Nanobody swaps against a Flavobacteriaceae arsenate reductase

The target is an arsenate reductase from Flavobacteriaceae, possibly one domain of the full protein. Its site spans strands, adjoining loops and part of a helix.

Target sequence: MRKVYYLSSCDTCKRILNDLQLPTDFELQDIKKIPISETDLDFLKSKVGNYEVLCNKRSQLYKSRNLKAQNLTENEYKQLILEHYTFLARPVIVVDEQVFVGNATKTIQVVKQYLGNV

Starting nanobody: QVQLVESGGGLVQAGGSLRLSCAASGRTFSINAMGWFRQAPGKEREFVAAILWDQGVTYYADSVKGRFTISRDNAKNTVYLQMNSLKPEDTAVYYCAASDESRLRVNRPEDYDYWGQGTQVTVSS

Predicted structure:
């Protein structure tokens, strides 16, 4: 599976996608228009180890609900991500069995190296 | 319904340039991507270039990368394909396409919902 979950209103996602120049066979999913499904999210969790890594803790809803002060369970992280598209860390880039999460420069560099070797 | 009208095709010598335009009209507010495909006689339609409408992210087939540039004018609902360093192998009917799909592979014709009539580009040696 070759896919990217991105947010169309996110300038950082735009910059990253332009920088990466992903192969044209990648499926592009705008999570604002089609939120991530439970099936897709469970697949991502199976590759990255936990739902917390997939959660965007910088979202306005995360802050306004004071979620940082709570000891959220894995199921609670899962339900947050399914509840609103802003709770998914972005971009999420899937290259077969490898999943890359977030916008950190180091992560994007690893993606570039991985696509150059695959 | 969205209607797409291509223009700018013609005959050009190898090494030359052409600029194609594609004007979208109708219910254009739902368009998520626009692109160009081409089809030479006896061959399947192949991907050339695409642009994600809101983000402006561009994609190119390997065969045209570095020579062709896709761009957009959102105010006119128009995309352009600037074709430089044209080769005889670029001879084809060029089709503009638009997608209102929220999931798409830019190189898959099946993910584009609207198509123009095509414009002929002929590159002489």
């Amino acid at each position: 599976m070759r896919k990217v979950y991105y947010l169309s209103s996110c300038d950082t996602c735009k910059r990253i996608l332009n920088d990466l120049q992903l192969p044209t066979d990648f499926e592009l999913q705008d999570i604002k228009k089609i939120p991530i499904s439970e099936t897709d999210l469970d697949f991502l969790k199976s590759k990255v180890g936990n739902y917390e890594v997939l959660c965007n803790k910088r979202s306005q809803l995360y802050k306004s609900r004071n979620l940082k002060a709570q000891n959220l369970t894995e199921n609670e992280y899962k339900q947050l991500i399914l509840e609103h598209y802003t709770f998914l860390a972005r971009p999420v880039i899937v290259v077969d069995e490898q999943v890359f999460v977030g916008n950190a420069t180091k992560t994007i560099q690893v993606v570039k190296q991985y696509l150059g070797n695959v | 319904q969205v209607q797409l009208v291509e223009s700018g095709g013609g005959l050009v010598q190898a090494g030359g340039s052409l600029r194609l335009s594609c004007a979208a009209s109708g219910r254009t507010f739902s368009i998520n991507a626009m692109g160009w495909f081409r089809q030479a006689p006896g061959k399947e339609r192949e991907f050339v270039a695409a642009i994600l409408w809101d983000q402006g992210v561009t994609y190119y087939a390997d065969s045209v990368k570095g020579r062709f540039t896709i761009s957009r004018d959102n105010a006119k609902n128009t995309v352009y394909l600037q074709m430089n360093s044209l080769k005889p192998e670029d001879t084809a009917v060029y089709y503009c396409a638009a997608s209102d799909e929220s999931r798409l592979r830019v190189n898959r014709p099946e993910d584009y919902d609207y198509w123009g009539q095509g414009t002929q580009v002929t590159v002489s040696s």

All structures and outcomes here are computed, not measured. Numbering runs sequentially along each chain, without an antibody scheme. Swapped residues are always the binder's, and the residues they contact are the target's. Each round builds on the current lead, initially the starting nanobody.

Q: CDR2's Gln55 rests against target Tyr6, Ser8 and Lys14, hydrogen-bonding to the latter two. Is leucine in its place expected to enhance or reduce affinity?

A: It is expected to enhance it, and this becomes the current lead. Leucine loses the hydrogen bonds but keeps the packing, so the aromatic ring and lysine's hydrocarbon stem probably favor a nonpolar neighbor.

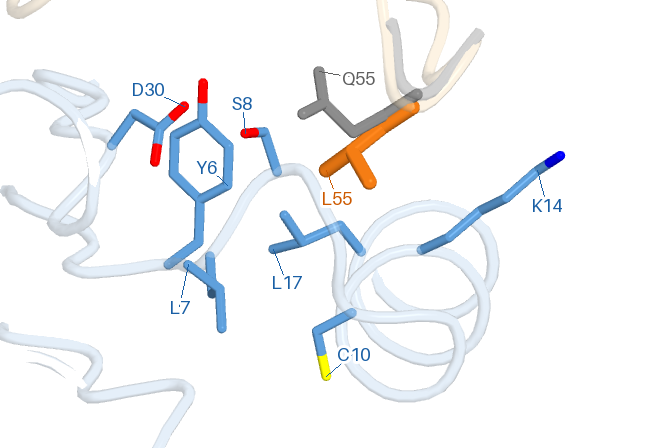
Leucine (orange) in place of Gln55 (gray), near target Tyr6, Ser8 and Lys14 (blue). The close-ups each come from a single predicted structure, whose polar contacts are dashed; the text counts only contacts that most of the models share.

Q: Leu55 packs against that patch, while CDR3's Arg103 touches target Glu27 and Ile34 and hydrogen-bonds to Gln29. Does binding survive tyrosine in place of Leu55 with isoleucine in place of Arg103?

A: No, it is predicted to weaken greatly, and no reliable pose emerges. Tyrosine may crowd the patch, or isoleucine may suit the polar strand poorly.

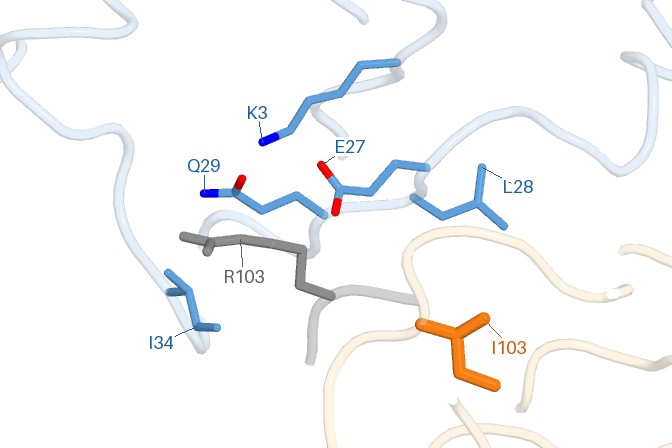
Isoleucine in place of Arg103, overlaid on the earlier pose near target Glu27, Gln29 and Ile34.

Q: Beside Leu55, Gly56 grazes target Asn18. Where does serine in place of both stand relative to the current lead?

A: Behind it in predicted binding. Ser56 still grazes Asn18, but Ser55 reaches only Lys14. It is probably too short for the patch, though losing glycine's flexibility could also matter.

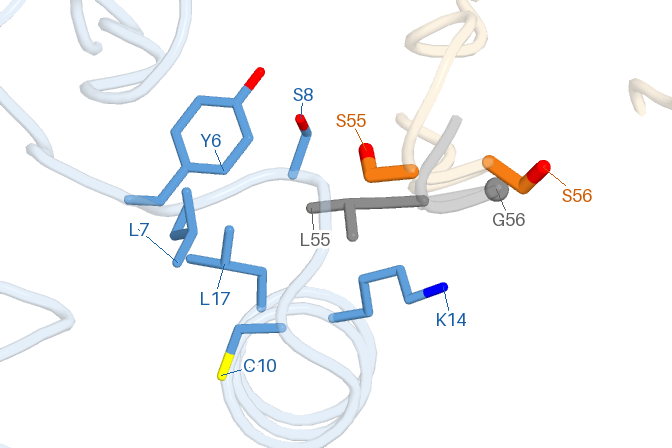
Serines in place of Leu55 and Gly56, near target Tyr6, Ser8 and Lys14.

Q: CDR3's Arg105 lies against target Asp25 and forms a salt bridge with Glu27. Would glycine in its place change binding?

A: Yes, the modelled binding is weaker. Glycine makes no lasting contact, and binder Asn32 loses its hold on target Lys33, although binder Leu104 gains some packing. This acidic stretch seems to want a long, positive side chain.

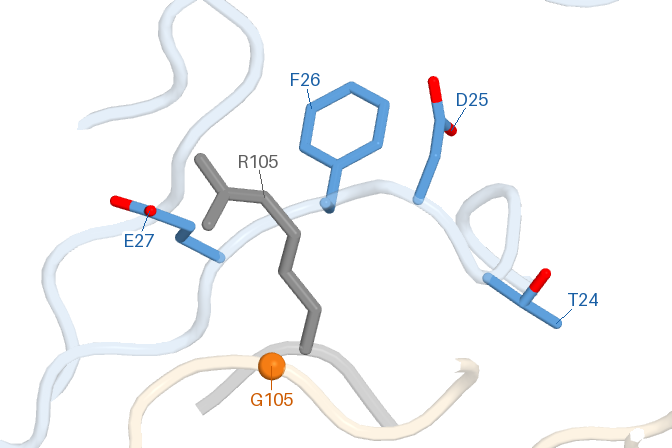
Glycine in place of Arg105, near target Asp25 and Glu27.

Q: CDR1's Phe29 has no steady contact, while CDR3's Ser102 touches target Lys33 and Ile34 and pairs backbones with Asp30. Should serine in place of Phe29 with glycine in place of Ser102 raise or lower affinity?

A: They are expected to raise it, and both join the current lead. Ser29 stays off the target and Gly102 keeps the backbone bond. Binder Ser30 gains a backbone hydrogen bond to target Lys33, and binder Asp54 meets target Ser8. The loops may settle more snugly, but neither swap can be credited alone.

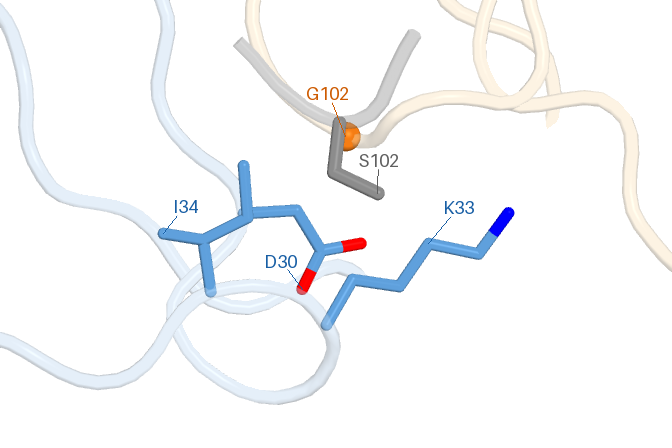
Glycine in place of Ser102, near target Asp30, Lys33 and Ile34.

Q: CDR3's Asp100 hydrogen-bonds through its backbone to target Lys33. Does binding survive threonine in its place?

A: Yes, it is predicted to stay intact, though without a gain, so the swap is not kept. The bond persists, presumably because it needs no particular side chain.

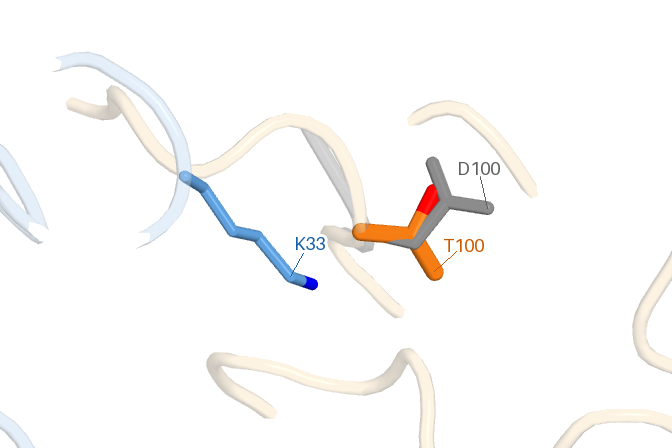
Threonine in place of Asp100, near target Lys33.

Q: CDR3's Pro109 has no lasting target contact. Where does glutamine in its place stand against the current lead?

A: Level with it in computed binding. Glutamine also stays clear of the target, which probably explains the tie.

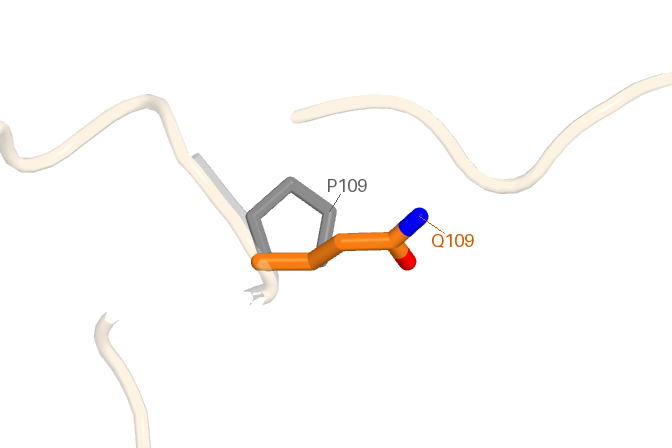
Glutamine in place of Pro109, with no target residue close enough to draw.

Q: Arg105 holds target Asp25 and Glu27, and CDR3's Asn107 hydrogen-bonds to Thr24. Would serine in place of Arg105 with isoleucine in place of Asn107 alter binding?

A: Yes, predicted binding is far weaker, with no trustworthy pose. Serine lacks arginine's charge and isoleucine's side chain cannot hydrogen-bond, so this end of the interface plausibly loses its anchoring.

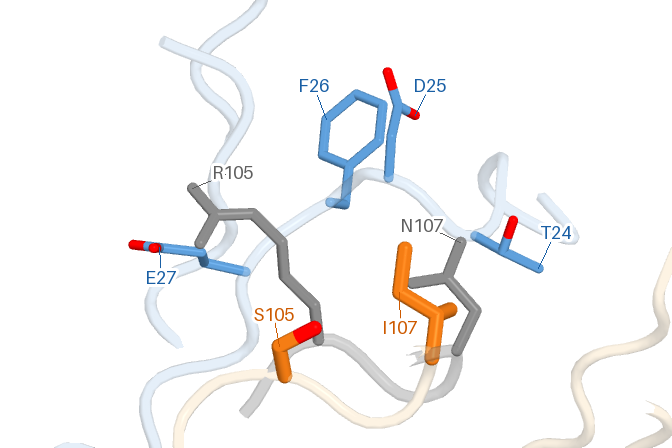
Serine in place of Arg105 and isoleucine in place of Asn107, near target Thr24, Asp25 and Glu27.

Q: In CDR1, Ser30's backbone bonds to target Lys33, and Asn32 hydrogen-bonds to Asp30 and Lys33. Are arginine in place of Ser30 and glutamate in place of Asn32 expected to help or hurt affinity?

A: They are expected to do neither. Arg30 keeps the backbone bond. Glu32 forms a salt bridge with Lys33 but sits near the negative Asp30, so attraction and repulsion may cancel.

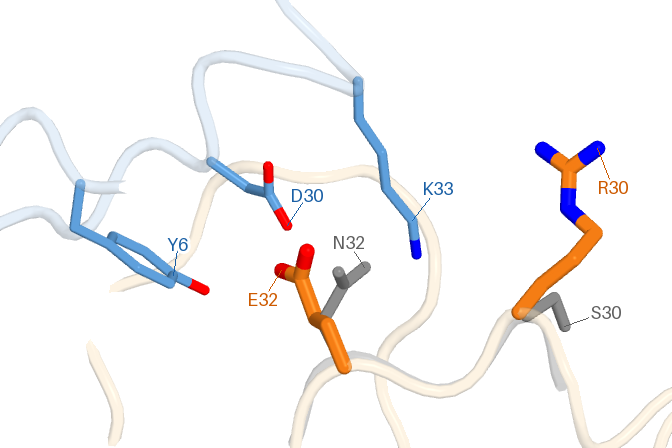
Arginine in place of Ser30 and glutamate in place of Asn32, near target Asp30 and Lys33.

Q: CDR2's Asp54 touches target Ser8, and Asp100's backbone bonds to Lys33. Does binding hold up with glutamate in place of Asp54 and threonine in place of Asp100?

A: Yes, it holds about steady in the prediction. Both contacts remain, suggesting room for the longer acid.

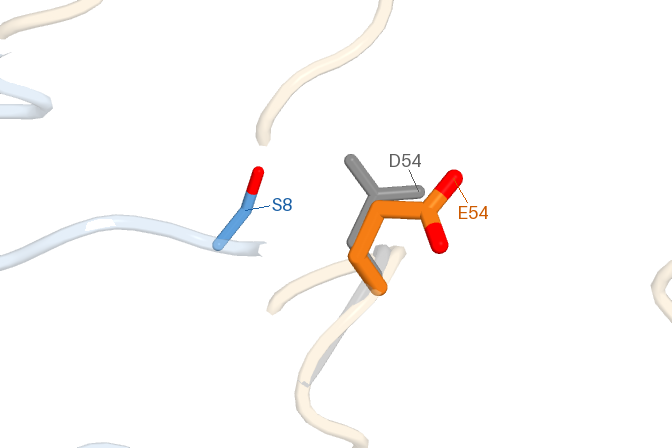
Glutamate in place of Asp54, near target Ser8.

Q: With Asp54 against target Ser8 and Pro109 off the interface, where do glutamate in place of Asp54 and glutamine in place of Pro109 leave the design?

A: Level with the current lead in modelled binding. Gln109 makes no steady contact. Glu54 adds a hydrogen bond to Ser8, which may be worth little more than a bond to water.

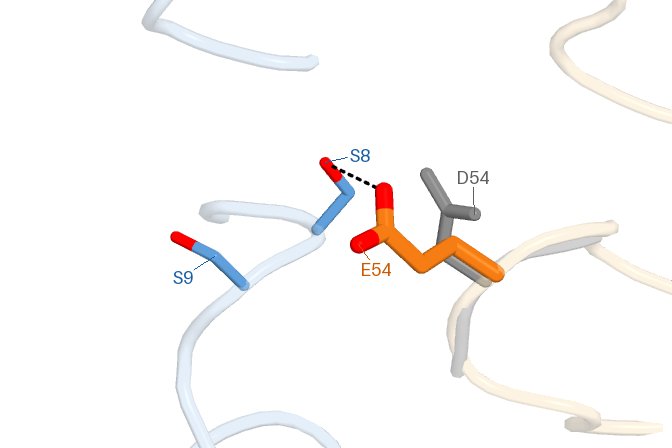
Glutamate in place of Asp54, near target Ser8 and Ser9.

Q: Gly102 pairs backbones with target Asp30. Would arginine in its place make any difference to binding?

A: Yes, binding is predicted to be much weaker. Arginine touches Lys33 and Ile34, but the pairing disappears, as does binder Ser30's bond to Lys33. Binder Asp54 also ends up near the like-charged target Asp30. The added bulk probably pushes the loop out of position.

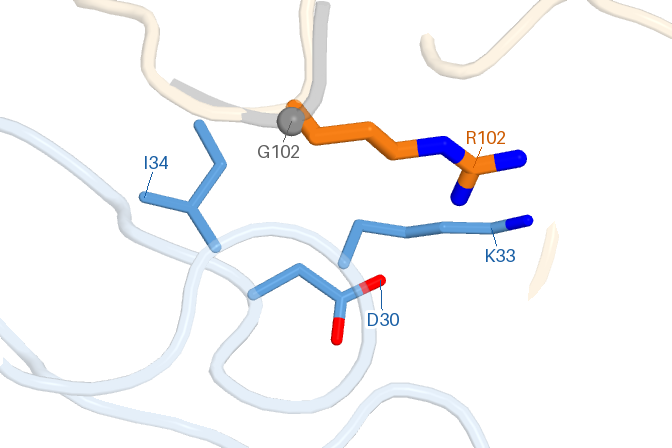
Arginine in place of Gly102, near target Asp30, Lys33 and Ile34.

Q: Tyr59, in CDR2, packs against target Leu28. Is threonine in its place expected to enhance or reduce affinity?

A: It is expected to reduce it. Threonine touches Thr24 instead, and is likely too small to cover the hydrophobic Leu28 as the ring does.

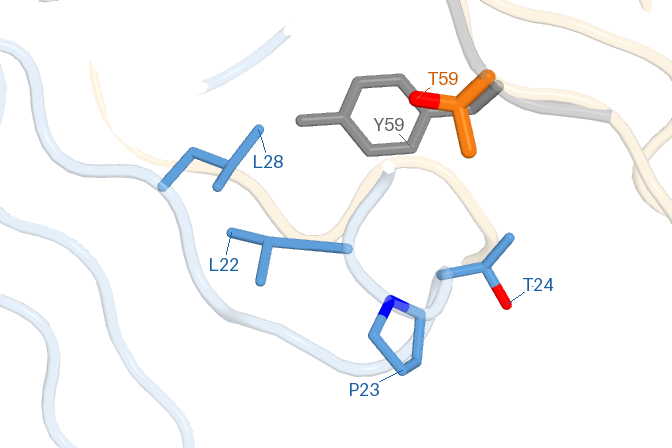
Threonine in place of Tyr59, near target Thr24 and Leu28.

Q: Asp54 rests on target Ser8. Does binding survive glutamate in its place as the only swap?

A: Yes, it is computed to remain about the same. Glutamate touches Ser8 without the hydrogen bond seen earlier, so that bond appears incidental.

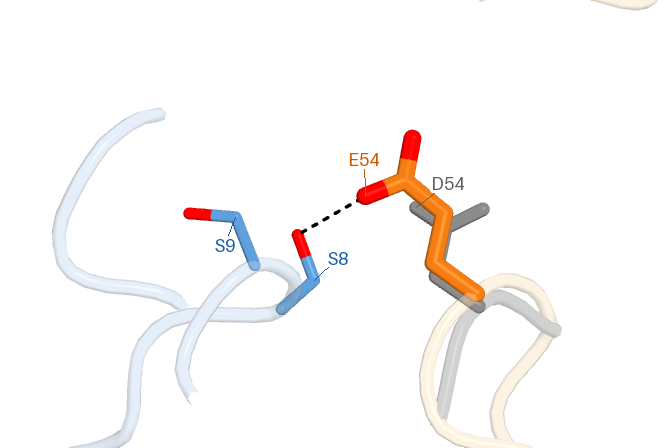
Glutamate in place of Asp54, beside target Ser8 and Ser9.

Q: In CDR3, Glu101 brushes target Lys33 and Ile34, and Leu104 pairs backbones with Leu28. How does tryptophan in place of Glu101 with glycine in place of Leu104 compare with the current lead?

A: It falls behind in predicted binding. Trp101 packs against Ile34 and Gly104 keeps the pairing, but binder Arg103 loses its hydrogen bond to target Gln29 and binder Arg105 its salt bridge to target Glu27. Either glycine's flexibility or tryptophan's bulk could be unsettling the loop.

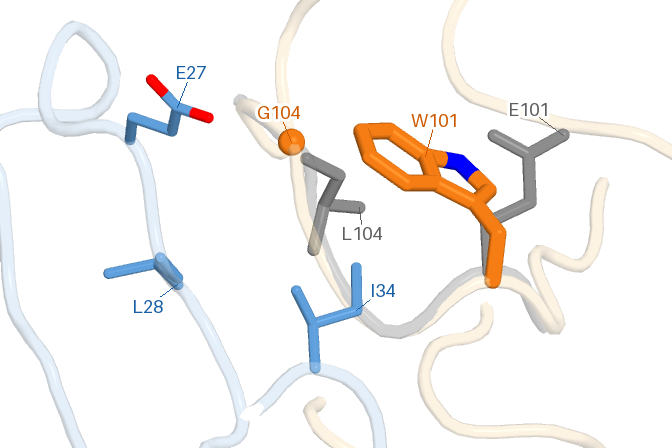
Tryptophan in place of Glu101 and glycine in place of Leu104, near target Glu27, Leu28 and Ile34.

Q: Ser30 bonds to target Lys33 through its backbone. Would asparagine in its place change binding?

A: No, essentially no change is predicted. The bond stays, as it does with arginine, so the side chain seems to matter little.

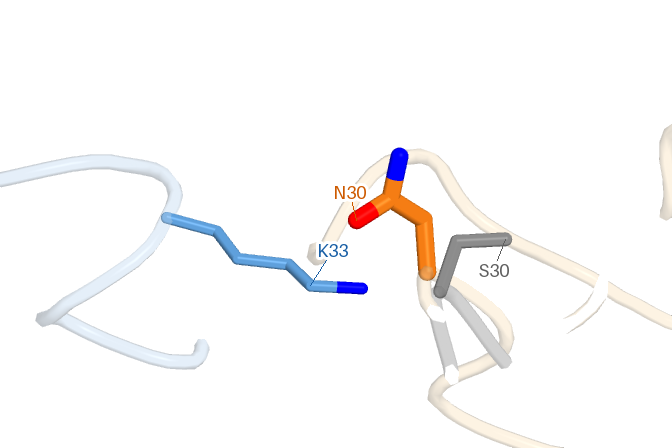
Asparagine in place of Ser30, near target Lys33.

Q: Arg103 contacts target Glu27, Gln29 and Ile34 near the positive Lys3, and CDR3's Val106 touches Thr24. Should tyrosine in place of Arg103 with alanine in place of Val106 raise or lower affinity?

A: Neither is expected. Tyr103 hydrogen-bonds to Glu27 and removes the like-charge pairing with Lys3, while Ala106 and binder Asn107 form backbone bonds with Thr24. These gains may offset the lost Gln29 and Ile34 contacts and binder Arg105's lost bond to target Asp25.

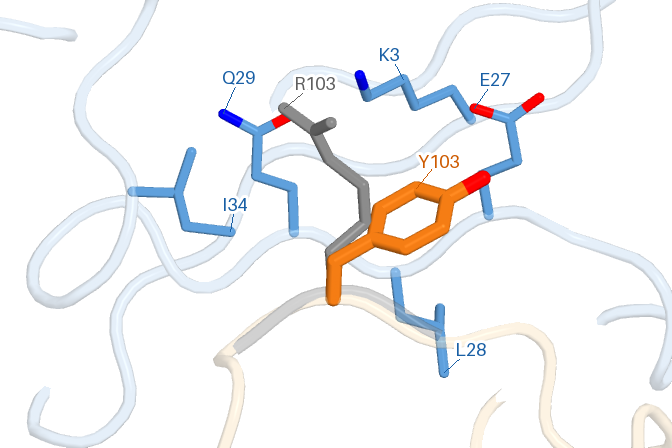
Tyrosine in place of Arg103, near target Lys3, Glu27 and Gln29.

Q: Gly102 pairs with target Asp30's backbone, and Arg103 hydrogen-bonds to Gln29. Does binding survive aspartate in place of Gly102 with lysine in place of Arg103?

A: No, it weakens sharply in the prediction. Lys103 keeps similar packing but loses the hydrogen bond. Asp102 touches Lys33 and Ile34 while the Asp30 pairing and binder Ser30's bond vanish. This echoes arginine at 102 despite the opposite charge, suggesting a size problem, though lysine may contribute.

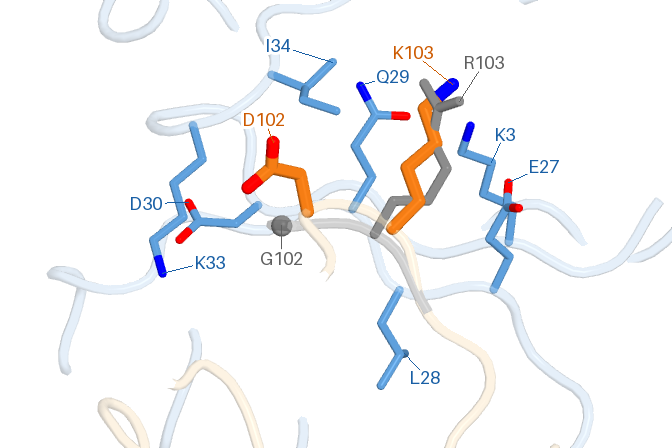
Aspartate in place of Gly102 and lysine in place of Arg103, near target Gln29, Asp30, Lys33 and Ile34.

The best design overall carries leucine in place of Gln55, serine in place of Phe29 and glycine in place of Ser102. It is predicted to bind far better than the start, with a confidently modelled interface.

Final nanobody: QVQLVESGGGLVQAGGSLRLSCAASGRTSSINAMGWFRQAPGKEREFVAAILWDLGVTYYADSVKGRFTISRDNAKNTVYLQMNSLKPEDTAVYYCAASDEGRLRVNRPEDYDYWGQGTQVTVSS

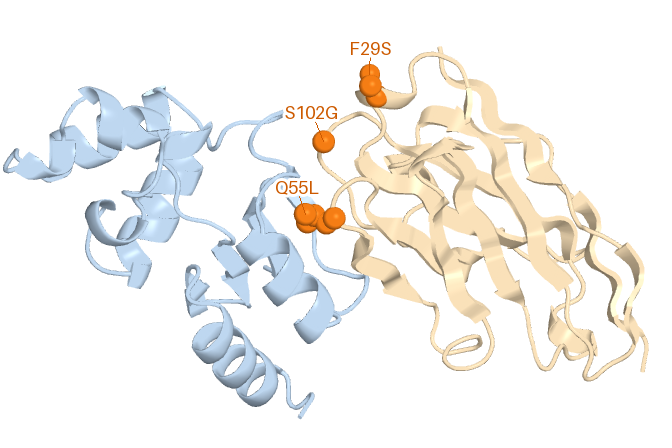
The final complex, with the target pale blue, the binder pale orange and the changed side chains as orange spheres.

The predictions favor a CDR3 that pairs backbones with the target's strand, through binder 102 to target Asp30 and binder 104 to target Leu28. Position 102 does best with glycine or serine. Around that pairing, they favor arginine at 105 for target Asp25 and Glu27, a long hydrogen-bonding side chain at 103, and Asn107 retained against target Thr24. In CDR2, they favor leucine at 55 over target Tyr6, Ser8 and Lys14, and tyrosine at 59 over target Leu28.

Binder positions 30, 54, 100 and 109 tolerate the swaps tried without predicted gain. The changes to avoid are bulkier or charged side chains at 102, shrinking 59 or 105, and probably shrinking 55.